Side-chain swaps in a nanobody against a STAS-like protein

The target is a STAS-like domain-containing protein from Pasteurellaceae: MNTIIVEDLIGSQIAVSMPLGDKLHEKIIESFSSQEMVELNFINIDTYATPFFNASIGRLLKDYSIIELQEKLKFTNISEGGRNLLNRVIANAIEFYKNPDEIKKYVNELGEV

The starting nanobody binder, numbered sequentially along its chain: DVQLVESGGGLVQPGGSLRLSCVASGFDLADYAMGWVRQAPGKGLEWVSDIIFFDLILYADSVKGRFAISRDNAKNTLYLQMNRLKPEDTAVYYCARHSYGRGSPGGRAIDIAGQGTQVTVSS

Co-folded model of the target and the binder:
Amino acid sequence: MNTIIVEDLIGSQIAVSMPLGDKLHEKIIESFSSQEMVELNFINIDTYATPFFNASIGRLLKDYSIIELQEKLKFTNISEGGRNLLNRVIANAIEFYKNPDEIKKYVNELGEV
Amino acid sequence: DVQLVESGGGLVQPGGSLRLSCVASGFDLADYAMGWVRQAPGKGLEWVSDIIFFDLILYADSVKGRFAISRDNAKNTLYLQMNRLKPEDTAVYYCARHSYGRGSPGGRAIDIAGQGTQVTVSS
């Protein structure tokens, strides 16, 4: 498992801005090349905001399915409030990047189960 | 061995309700993307619902507002509460553990599925 200590990466306990989210995003993309699960450790992060999670995590949904992200990412030491905010960001990102034709393909390809 | 076992299907009139259960063994269902898929007679599989990450829940548009997925991690059991059932909901319902599949719609390959449970909504 490849671990990113978020506070160390962004140099702050305040994870609220798009530029700090961009730093995390770039590190996540670099880490995905290792083919191992990436742990995002939020120890000592006091405050989260939507711009940070949109830039760092929500943007991943452009190129990665939610199922793929479930396998590749683990979030640790994130507060209940952080988890709720992240779920909202992920849900919004899924809708933003949604391909209307994917449901039709899903039915056809999974019929062999 | 890893296994999923569905139950709770049956015959119900339109407008009725059923609750499906899926007991997982050999793995902790909380660690995986879990969901329900269904297959109507003579048709392919249709995705119904997933529960993923921190209990983020997703539904197919055709069941949104009528079906509710949930899980009980202490019993290692996944549920599907189905309300306001319609004849078009008639299908075999499968509990599924998903893995990422590049060629699968939404990346939803089926890693493990149960035997299925029949739901019949008679008009």
């Amino acid at each position: 498992m490849n671990t990113i200590i978020v506070e160390d990466l962004i140099g702050s306990q305040i994870a609220v801005s798009m530029p700090l989210g961009d730093k995390l995003h770039e590190k996540i993309i670099e880490s995905f090349s290792s083919q191992e699960m990436v742990e995002l450790n939020f120890i000592n992060i006091d405050t989260y905001a939507t711009p940070f999670f949109n830039a760092s995590i929500g943007r991943l949904l452009k190129d990665y399915s939610i199922i793929e992200l479930q396998e590749k990412l683990k979030f640790t030491n994130i507060s209940e409030g952080g988890r709720n905010l992240l779920n909202r960001v992920i849900a919004n990102a899924i809708e933003f990047y949604k391909n209307p034709d994917e449901i039709k393909k899903y039915v056809n390809e999974l019929g062999e189960v | 061995d890893v296994q999923l076992v569905e139950s709770g299907g049956g015959l119900v009139q339109p407008g009725g309700s059923l609750r499906l259960s899926c007991v997982a063994s050999g793995f902790d269902l909380a660690d995986y993307a879990m969901g329900w898929v269904r297959q109507a007679p003579g048709k392919g599989l249709e995705w119904v619902s997933d529960i993923i990450f921190f209990d983020l829940i997703l539904y197919a548009d055709s069941v949104k507002g009528r079906f509710a997925i949930s899980r009980d991690n202490a019993k290692n059991t996944l549920y599907l509460q189905m309300n306001r059932l319609k004849p078009e909901d008639t299908a075999v319902y499968y509990c599924a553990r998903h893995s990422y599949g590049r060629g699968s719609p939404g990346g939803r390959a089926i890693d493990i599925a149960g035997q299925g449970t029949q739901v019949t909504v008679s008009s």

Nothing here was measured; the structures and outcomes alike are computed predictions.

Q: With the starting binder as the parent sequence, what does Leu56Thr/Pro105His do?

A: Computed binding goes down sharply. In the parent, Leu56 lies against target Asn87 and Ile90, and Pro105 against target Tyr106. The variant cannot be placed reliably. Making both nonpolar contacts more polar may be the cause, though neither swap is tested alone.

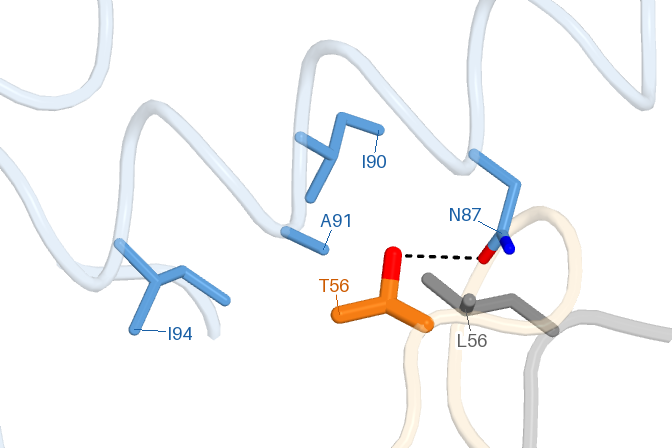
Leu56Thr beside target Asn87 and Ile90, with the old side chain gray, the new one orange and target residues blue. In every panel, a dashed line is a polar contact in that particular model; the discussion ignores those that don't recur across predictions.

Q: How does the binder fare with Phe53Leu/Leu58Val?

A: It is predicted to bind more weakly. Binder Phe53, in CDR2, nestles among target Ile66, Leu69, Gln70, Phe75 and Ile90, while binder Leu58 meets target Ile94. No dependable pose emerges, but smaller side chains plausibly cover this largely hydrophobic surface less well.

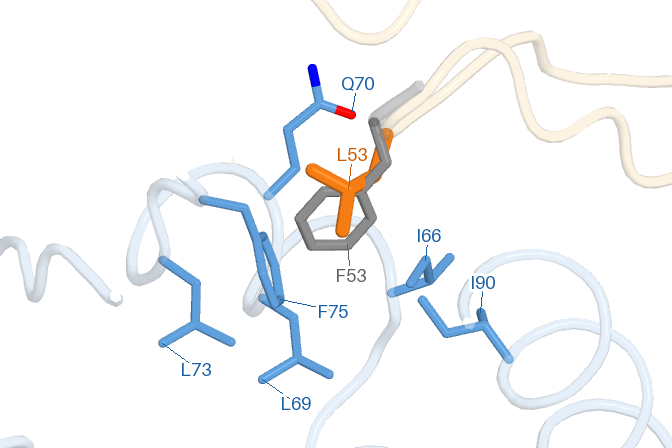
Phe53Leu among target Ile66, Leu69, Gln70, Phe75 and Ile90.

Q: What about Phe54Pro/Pro105Arg?

A: The pair is predicted to be strongly deleterious, leaving the pose uncertain. Binder Phe54 touches target Phe75, Arg83 and Leu86 and makes a backbone hydrogen bond with target Asn87. Proline may distort that backbone, while arginine brings bulk and charge to the contact with target Tyr106.

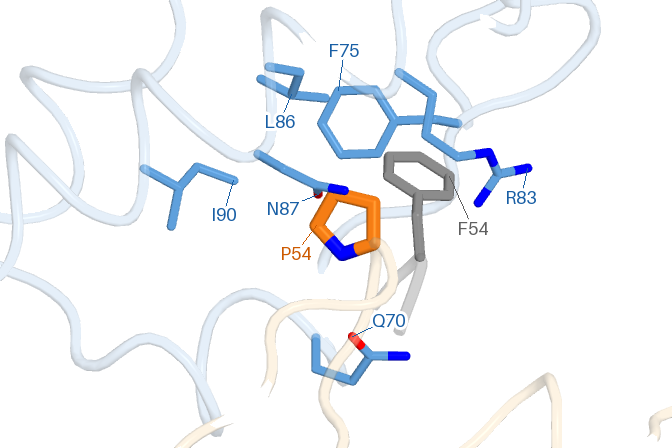
Phe54Pro near target Phe75, Arg83, Leu86 and Asn87.

Q: What follows from Ile52Tyr/His98Arg?

A: This is a far better predicted binder and becomes the parent sequence. Tyr52 keeps isoleucine's contact with target Ile66 and adds Ile67, where binder His98 had rested; Arg98 only grazes target Ile67 and Glu71. As the pose shifts, binder Ala33 meets target Gln70, binder Asp55 gains a backbone hydrogen bond with target Asn87, and binder Leu58 leaves target Ile94. A ring spanning both isoleucines may help, but the swaps share the credit.

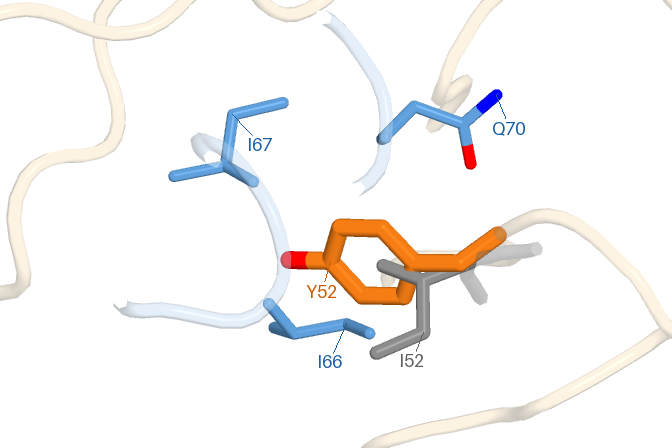
Ile52Tyr beside target Ile66, Ile67 and Gln70.

Q: How does Tyr52Pro/Leu56Trp compare with this parent?

A: It is far inferior by the score. The binder sits differently, with Pro52 away from target Ile66 and Ile67 and just brushing Asn87. Binder position 56 trades target Ile66, Ile90 and Ala91 for Phe75, Ile78, Arg83, Leu86 and Asn87. Tryptophan's broad contact apparently cannot make up for the lost arrangement.

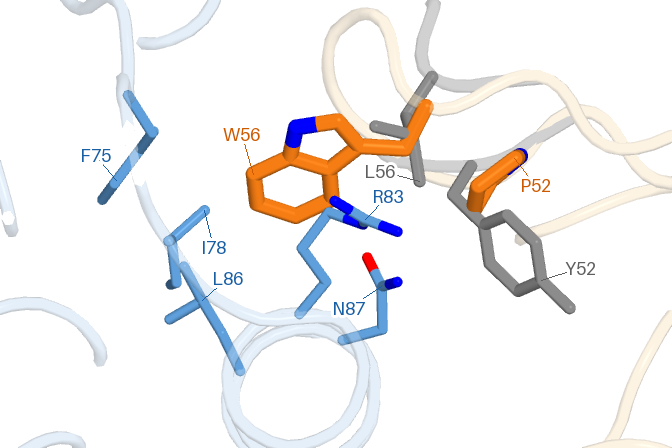
Tyr52Pro/Leu56Trp near target Phe75, Arg83 and Asn87, with the old binder laid onto the new pose.

Q: What happens with Phe54Val/Ile57Lys?

A: Computed binding goes up, and both swaps are carried forward. Val54 gives up target Phe75, Arg83 and Ile90 but retains Leu86, Asn87 and the backbone hydrogen bond. Binder position 57 makes no lasting contact before or after. The contacts do not explain the gain.

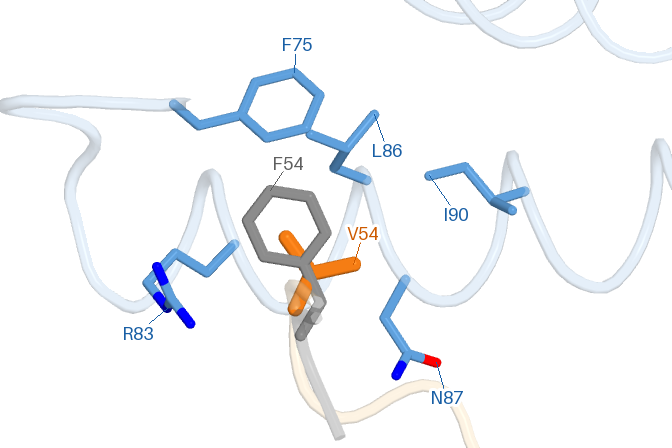
Phe54Val near target Phe75, Arg83, Leu86 and Asn87.

Q: What is the effect of Ala33Ser/Phe53Thr?

A: The variant is predicted to bind much more weakly and has no reliable placement. Small, polar threonine probably cannot fill the hydrophobic site of binder Phe53. Serine may also disturb the contact between binder Ala33, in CDR1, and target Gln70.

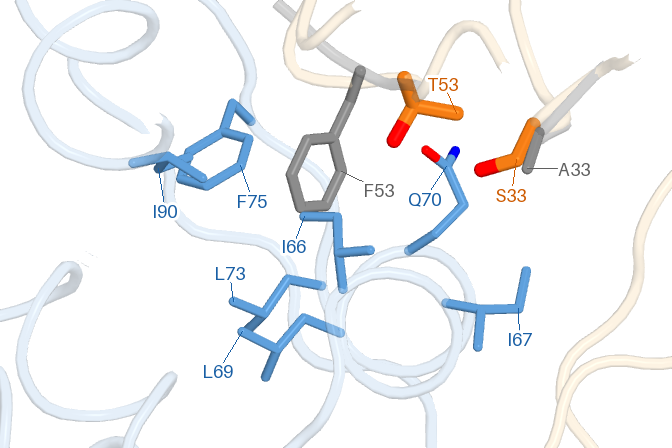
Ala33Ser/Phe53Thr laid onto the earlier pose, near target Ile66, Gln70 and Phe75.

Q: Where does Val54Thr/Arg98His leave the binder?

A: Computed binding drops steeply. Thr54 hydrogen-bonds to target Asn87 and leans on Phe75 and Arg83 instead of Leu86. His98, like arginine, only skims target Ile67 and Glu71. Some contacts appear elsewhere, but binder Asp55 loses its backbone bond with target Asn87, and binder Leu56 loses target Ala91. The new hydroxyl may unsettle CDR2, although the return to histidine could matter too.

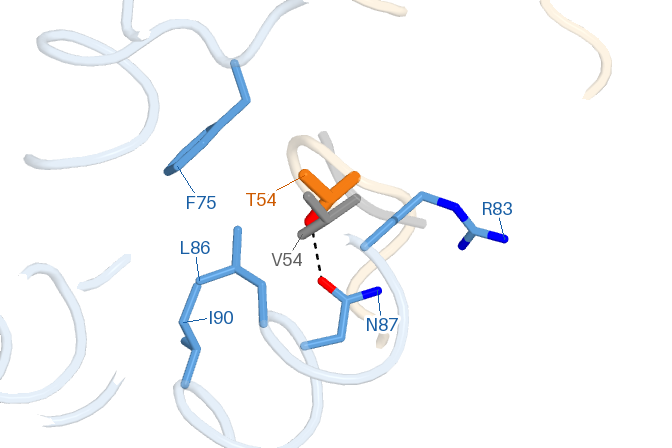
Val54Thr beside target Phe75, Arg83 and Asn87.

Q: And Tyr52Gly/Leu58Trp?

A: This is a far poorer predicted binder. In a different pose, Gly52 hardly reaches target Asn87. Trp58, replacing a leucine that grazed target Ile66, hydrogen-bonds to target Glu80 and Asn84 and lies along Arg83, Asn84 and Asn87. Removing the ring at binder position 52 again accompanies a new pose, suggesting that it helps orient the binder.

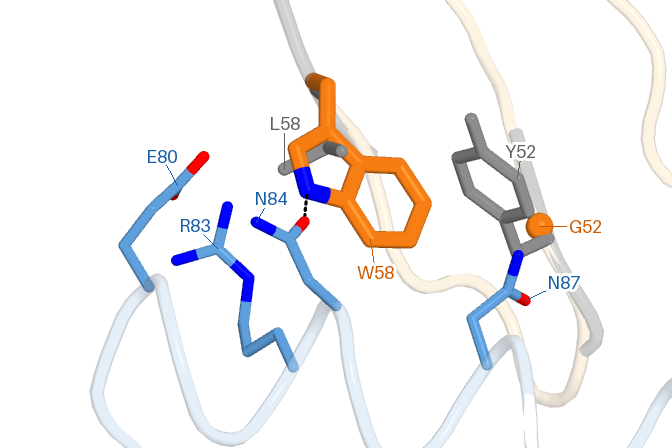
Tyr52Gly/Leu58Trp near target Glu80, Arg83, Asn84 and Asn87, with the old binder laid onto the new pose.

Q: What does Val54Ile/Leu58Asp do?

A: It is predicted to be strongly deleterious. Ile54 adds contact with target Phe75 and Arg83, while Asp58 loses leucine's faint touch on target Ile66. As in the Thr54 variant, binder Asp55 loses its backbone bond and binder Leu56 trades target Ala91 for Asn87. Extra bulk may displace the loop, or the new charge may be unwelcome near a nonpolar surface.

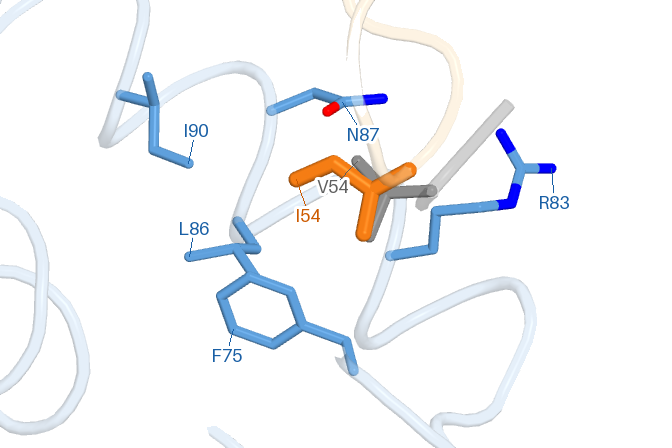
Val54Ile near target Phe75, Arg83, Leu86 and Asn87.

Q: How does Arg98Ser/Tyr100Arg, in the binder's CDR3, turn out?

A: Computed binding goes down. The pose shifts, binder Ala33 leaves target Gln70, and Ser98 stays as peripheral as arginine was. Arg100 keeps tyrosine's contact with target Glu68 and its backbone bond with Glu71, but loses Ile67 and approaches target Lys72. Lost hydrophobic cover and repulsion between positive charges may both contribute.

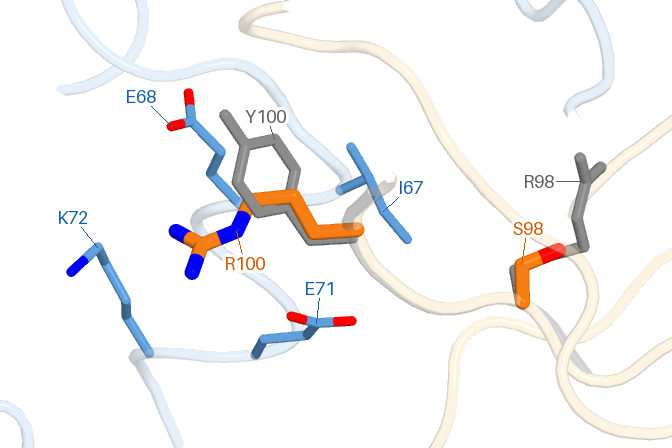
Arg98Ser/Tyr100Arg near target Ile67, Glu68, Glu71 and Lys72, with the old binder laid onto the new pose.

Q: What comes of Tyr52Ile/Phe53Tyr?

A: The variant is far inferior by the score, and its pose is unresolved. Ile52 touched target Ile66 but not Ile67 in the starting design, which still had a defined pose. That casts suspicion on Tyr53, whose hydroxyl may be costly to bury near target Leu69, Phe75 and Ile90, though both swaps could hurt.

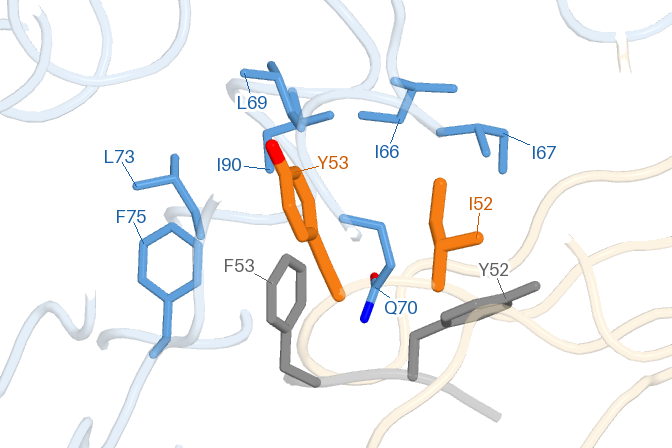
Tyr52Ile/Phe53Tyr among target Ile66, Ile67, Leu69, Phe75 and Ile90.

Q: How about Ala33Val/Tyr52Trp?

A: Much weaker binding is predicted, with no trustworthy pose. Binder Ala33 sits against target Gln70, and binder Tyr52 against Ile66 and Ile67 of the same target helix. Enlarging both side chains may crowd that helix.

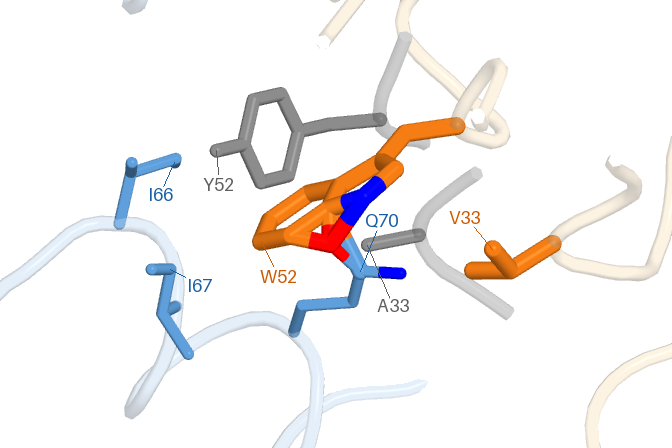
Ala33Val/Tyr52Trp beside target Ile66, Ile67 and Gln70.

Q: What changes with Phe53Ile/Tyr100Ser?

A: The result is a poorer predicted binder, in a shifted pose. Ile53 holds target Ile66 and Gln70 but no longer reaches Leu69, Phe75 or Ile90. Ser100 adds a hydrogen bond to target Glu71 while releasing Ile67 and Glu68. Both positions keep their backbone bonds, so the lost ring packing is the likely cost.

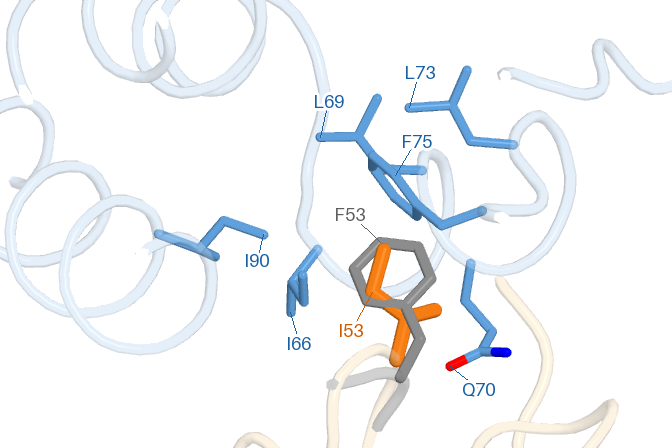
Phe53Ile among target Ile66, Leu69, Gln70, Phe75 and Ile90.

Q: How does Tyr52Phe/Gly101Arg fare?

A: It is predicted to bind more tightly and becomes the parent sequence. Phe52 covers target Ile66 and Ile67 as tyrosine did, so the hydroxyl seems dispensable. Neither glycine nor arginine at binder position 101 holds a steady contact. Phenylalanine may suit the nonpolar patch better, but the unchanged contacts leave the cause open.

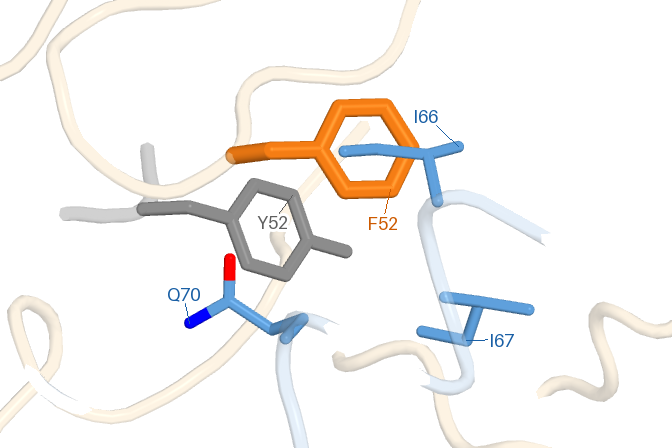
Tyr52Phe beside target Ile66, Ile67 and Gln70.

Q: What is the effect of Asp31Tyr/Arg108Phe?

A: Computed binding goes down. Tyr31 rests on target Lys74, whereas aspartate brushed Gln70. Phe108 keeps arginine's contact with target Ile67 and adds Ile66 and Tyr106. The broader packing does not account for the decline; removing the charged side chains may play a part.

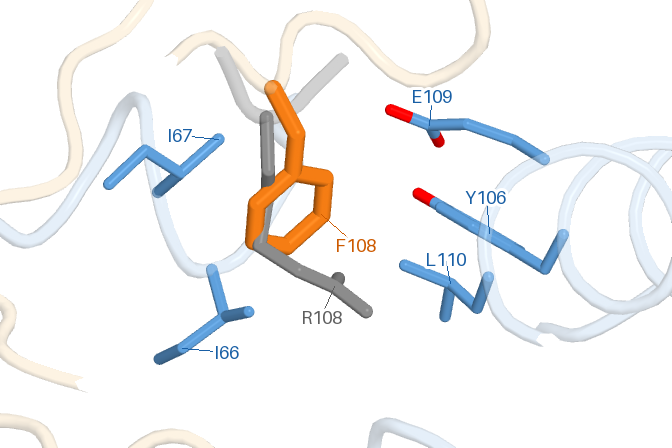
Arg108Phe near target Ile66, Ile67 and Tyr106.

Q: What happens with Asp31Gln/Tyr100Phe?

A: The pair is predicted to be roughly neutral, so the parent sequence stays. Gln31 only skims target Gln70 and Lys74. Phe100 preserves tyrosine's contacts with target Ile67 and Glu68 and the backbone bond with Glu71, suggesting that the ring matters more than its hydroxyl.

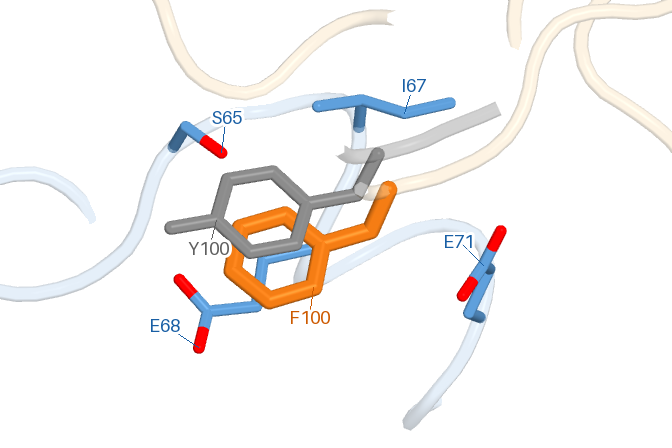
Tyr100Phe beside target Ile67, Glu68 and Glu71.

The best design overall carries Ile52Phe/Phe54Val/Ile57Lys/His98Arg/Gly101Arg and is a far better predicted binder than the start, with a confidently modelled interface: DVQLVESGGGLVQPGGSLRLSCVASGFDLADYAMGWVRQAPGKGLEWVSDIFFVDLKLYADSVKGRFAISRDNAKNTLYLQMNRLKPEDTAVYYCARRSYRRGSPGGRAIDIAGQGTQVTVSS

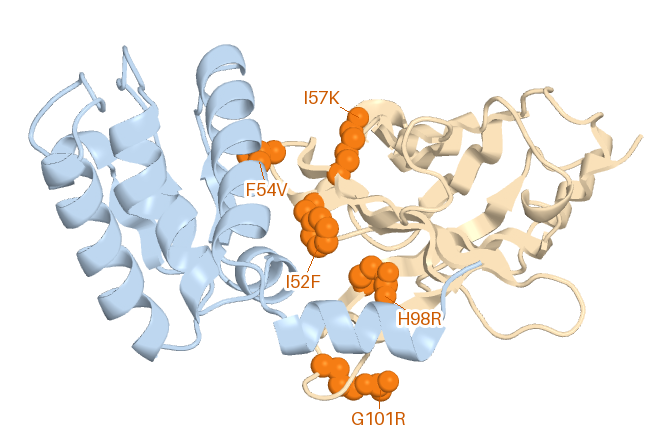
The final complex, with the target pale blue, the binder pale orange and side chains that differ from the start as orange spheres.

The predictions favor aromatic rings around the target helix running from Ile66 to Glu71. These are phenylalanine at binder position 52 over target Ile66 and Ile67, binder Phe53 reaching target Leu69 and Phe75, and tyrosine or phenylalanine at binder position 100 against target Ile67 and Glu68. On the target helix spanning Leu86 to Ala91, they favor the binder's compact Val54 and aliphatic Leu56. Backbone hydrogen bonds with target Gln70, Glu71 and Asn87 accompany this packing. Around it, the binder's small Ala33 meets target Gln70, its Arg108 meets target Ile67, and its Trp47 and Pro105 meet target Tyr106.

Binder Lys57, Arg98 and Arg101 belong to favored variants despite making little or no contact, and because all swaps come in pairs, individual roles remain inferences. The predictions argue against shrinking binder position 53 or making it polar, removing the rings at 52 or 100, enlarging 33 and 52 together, placing positive charge near target Lys72, and disturbing the way CDR2 meets target Asn87.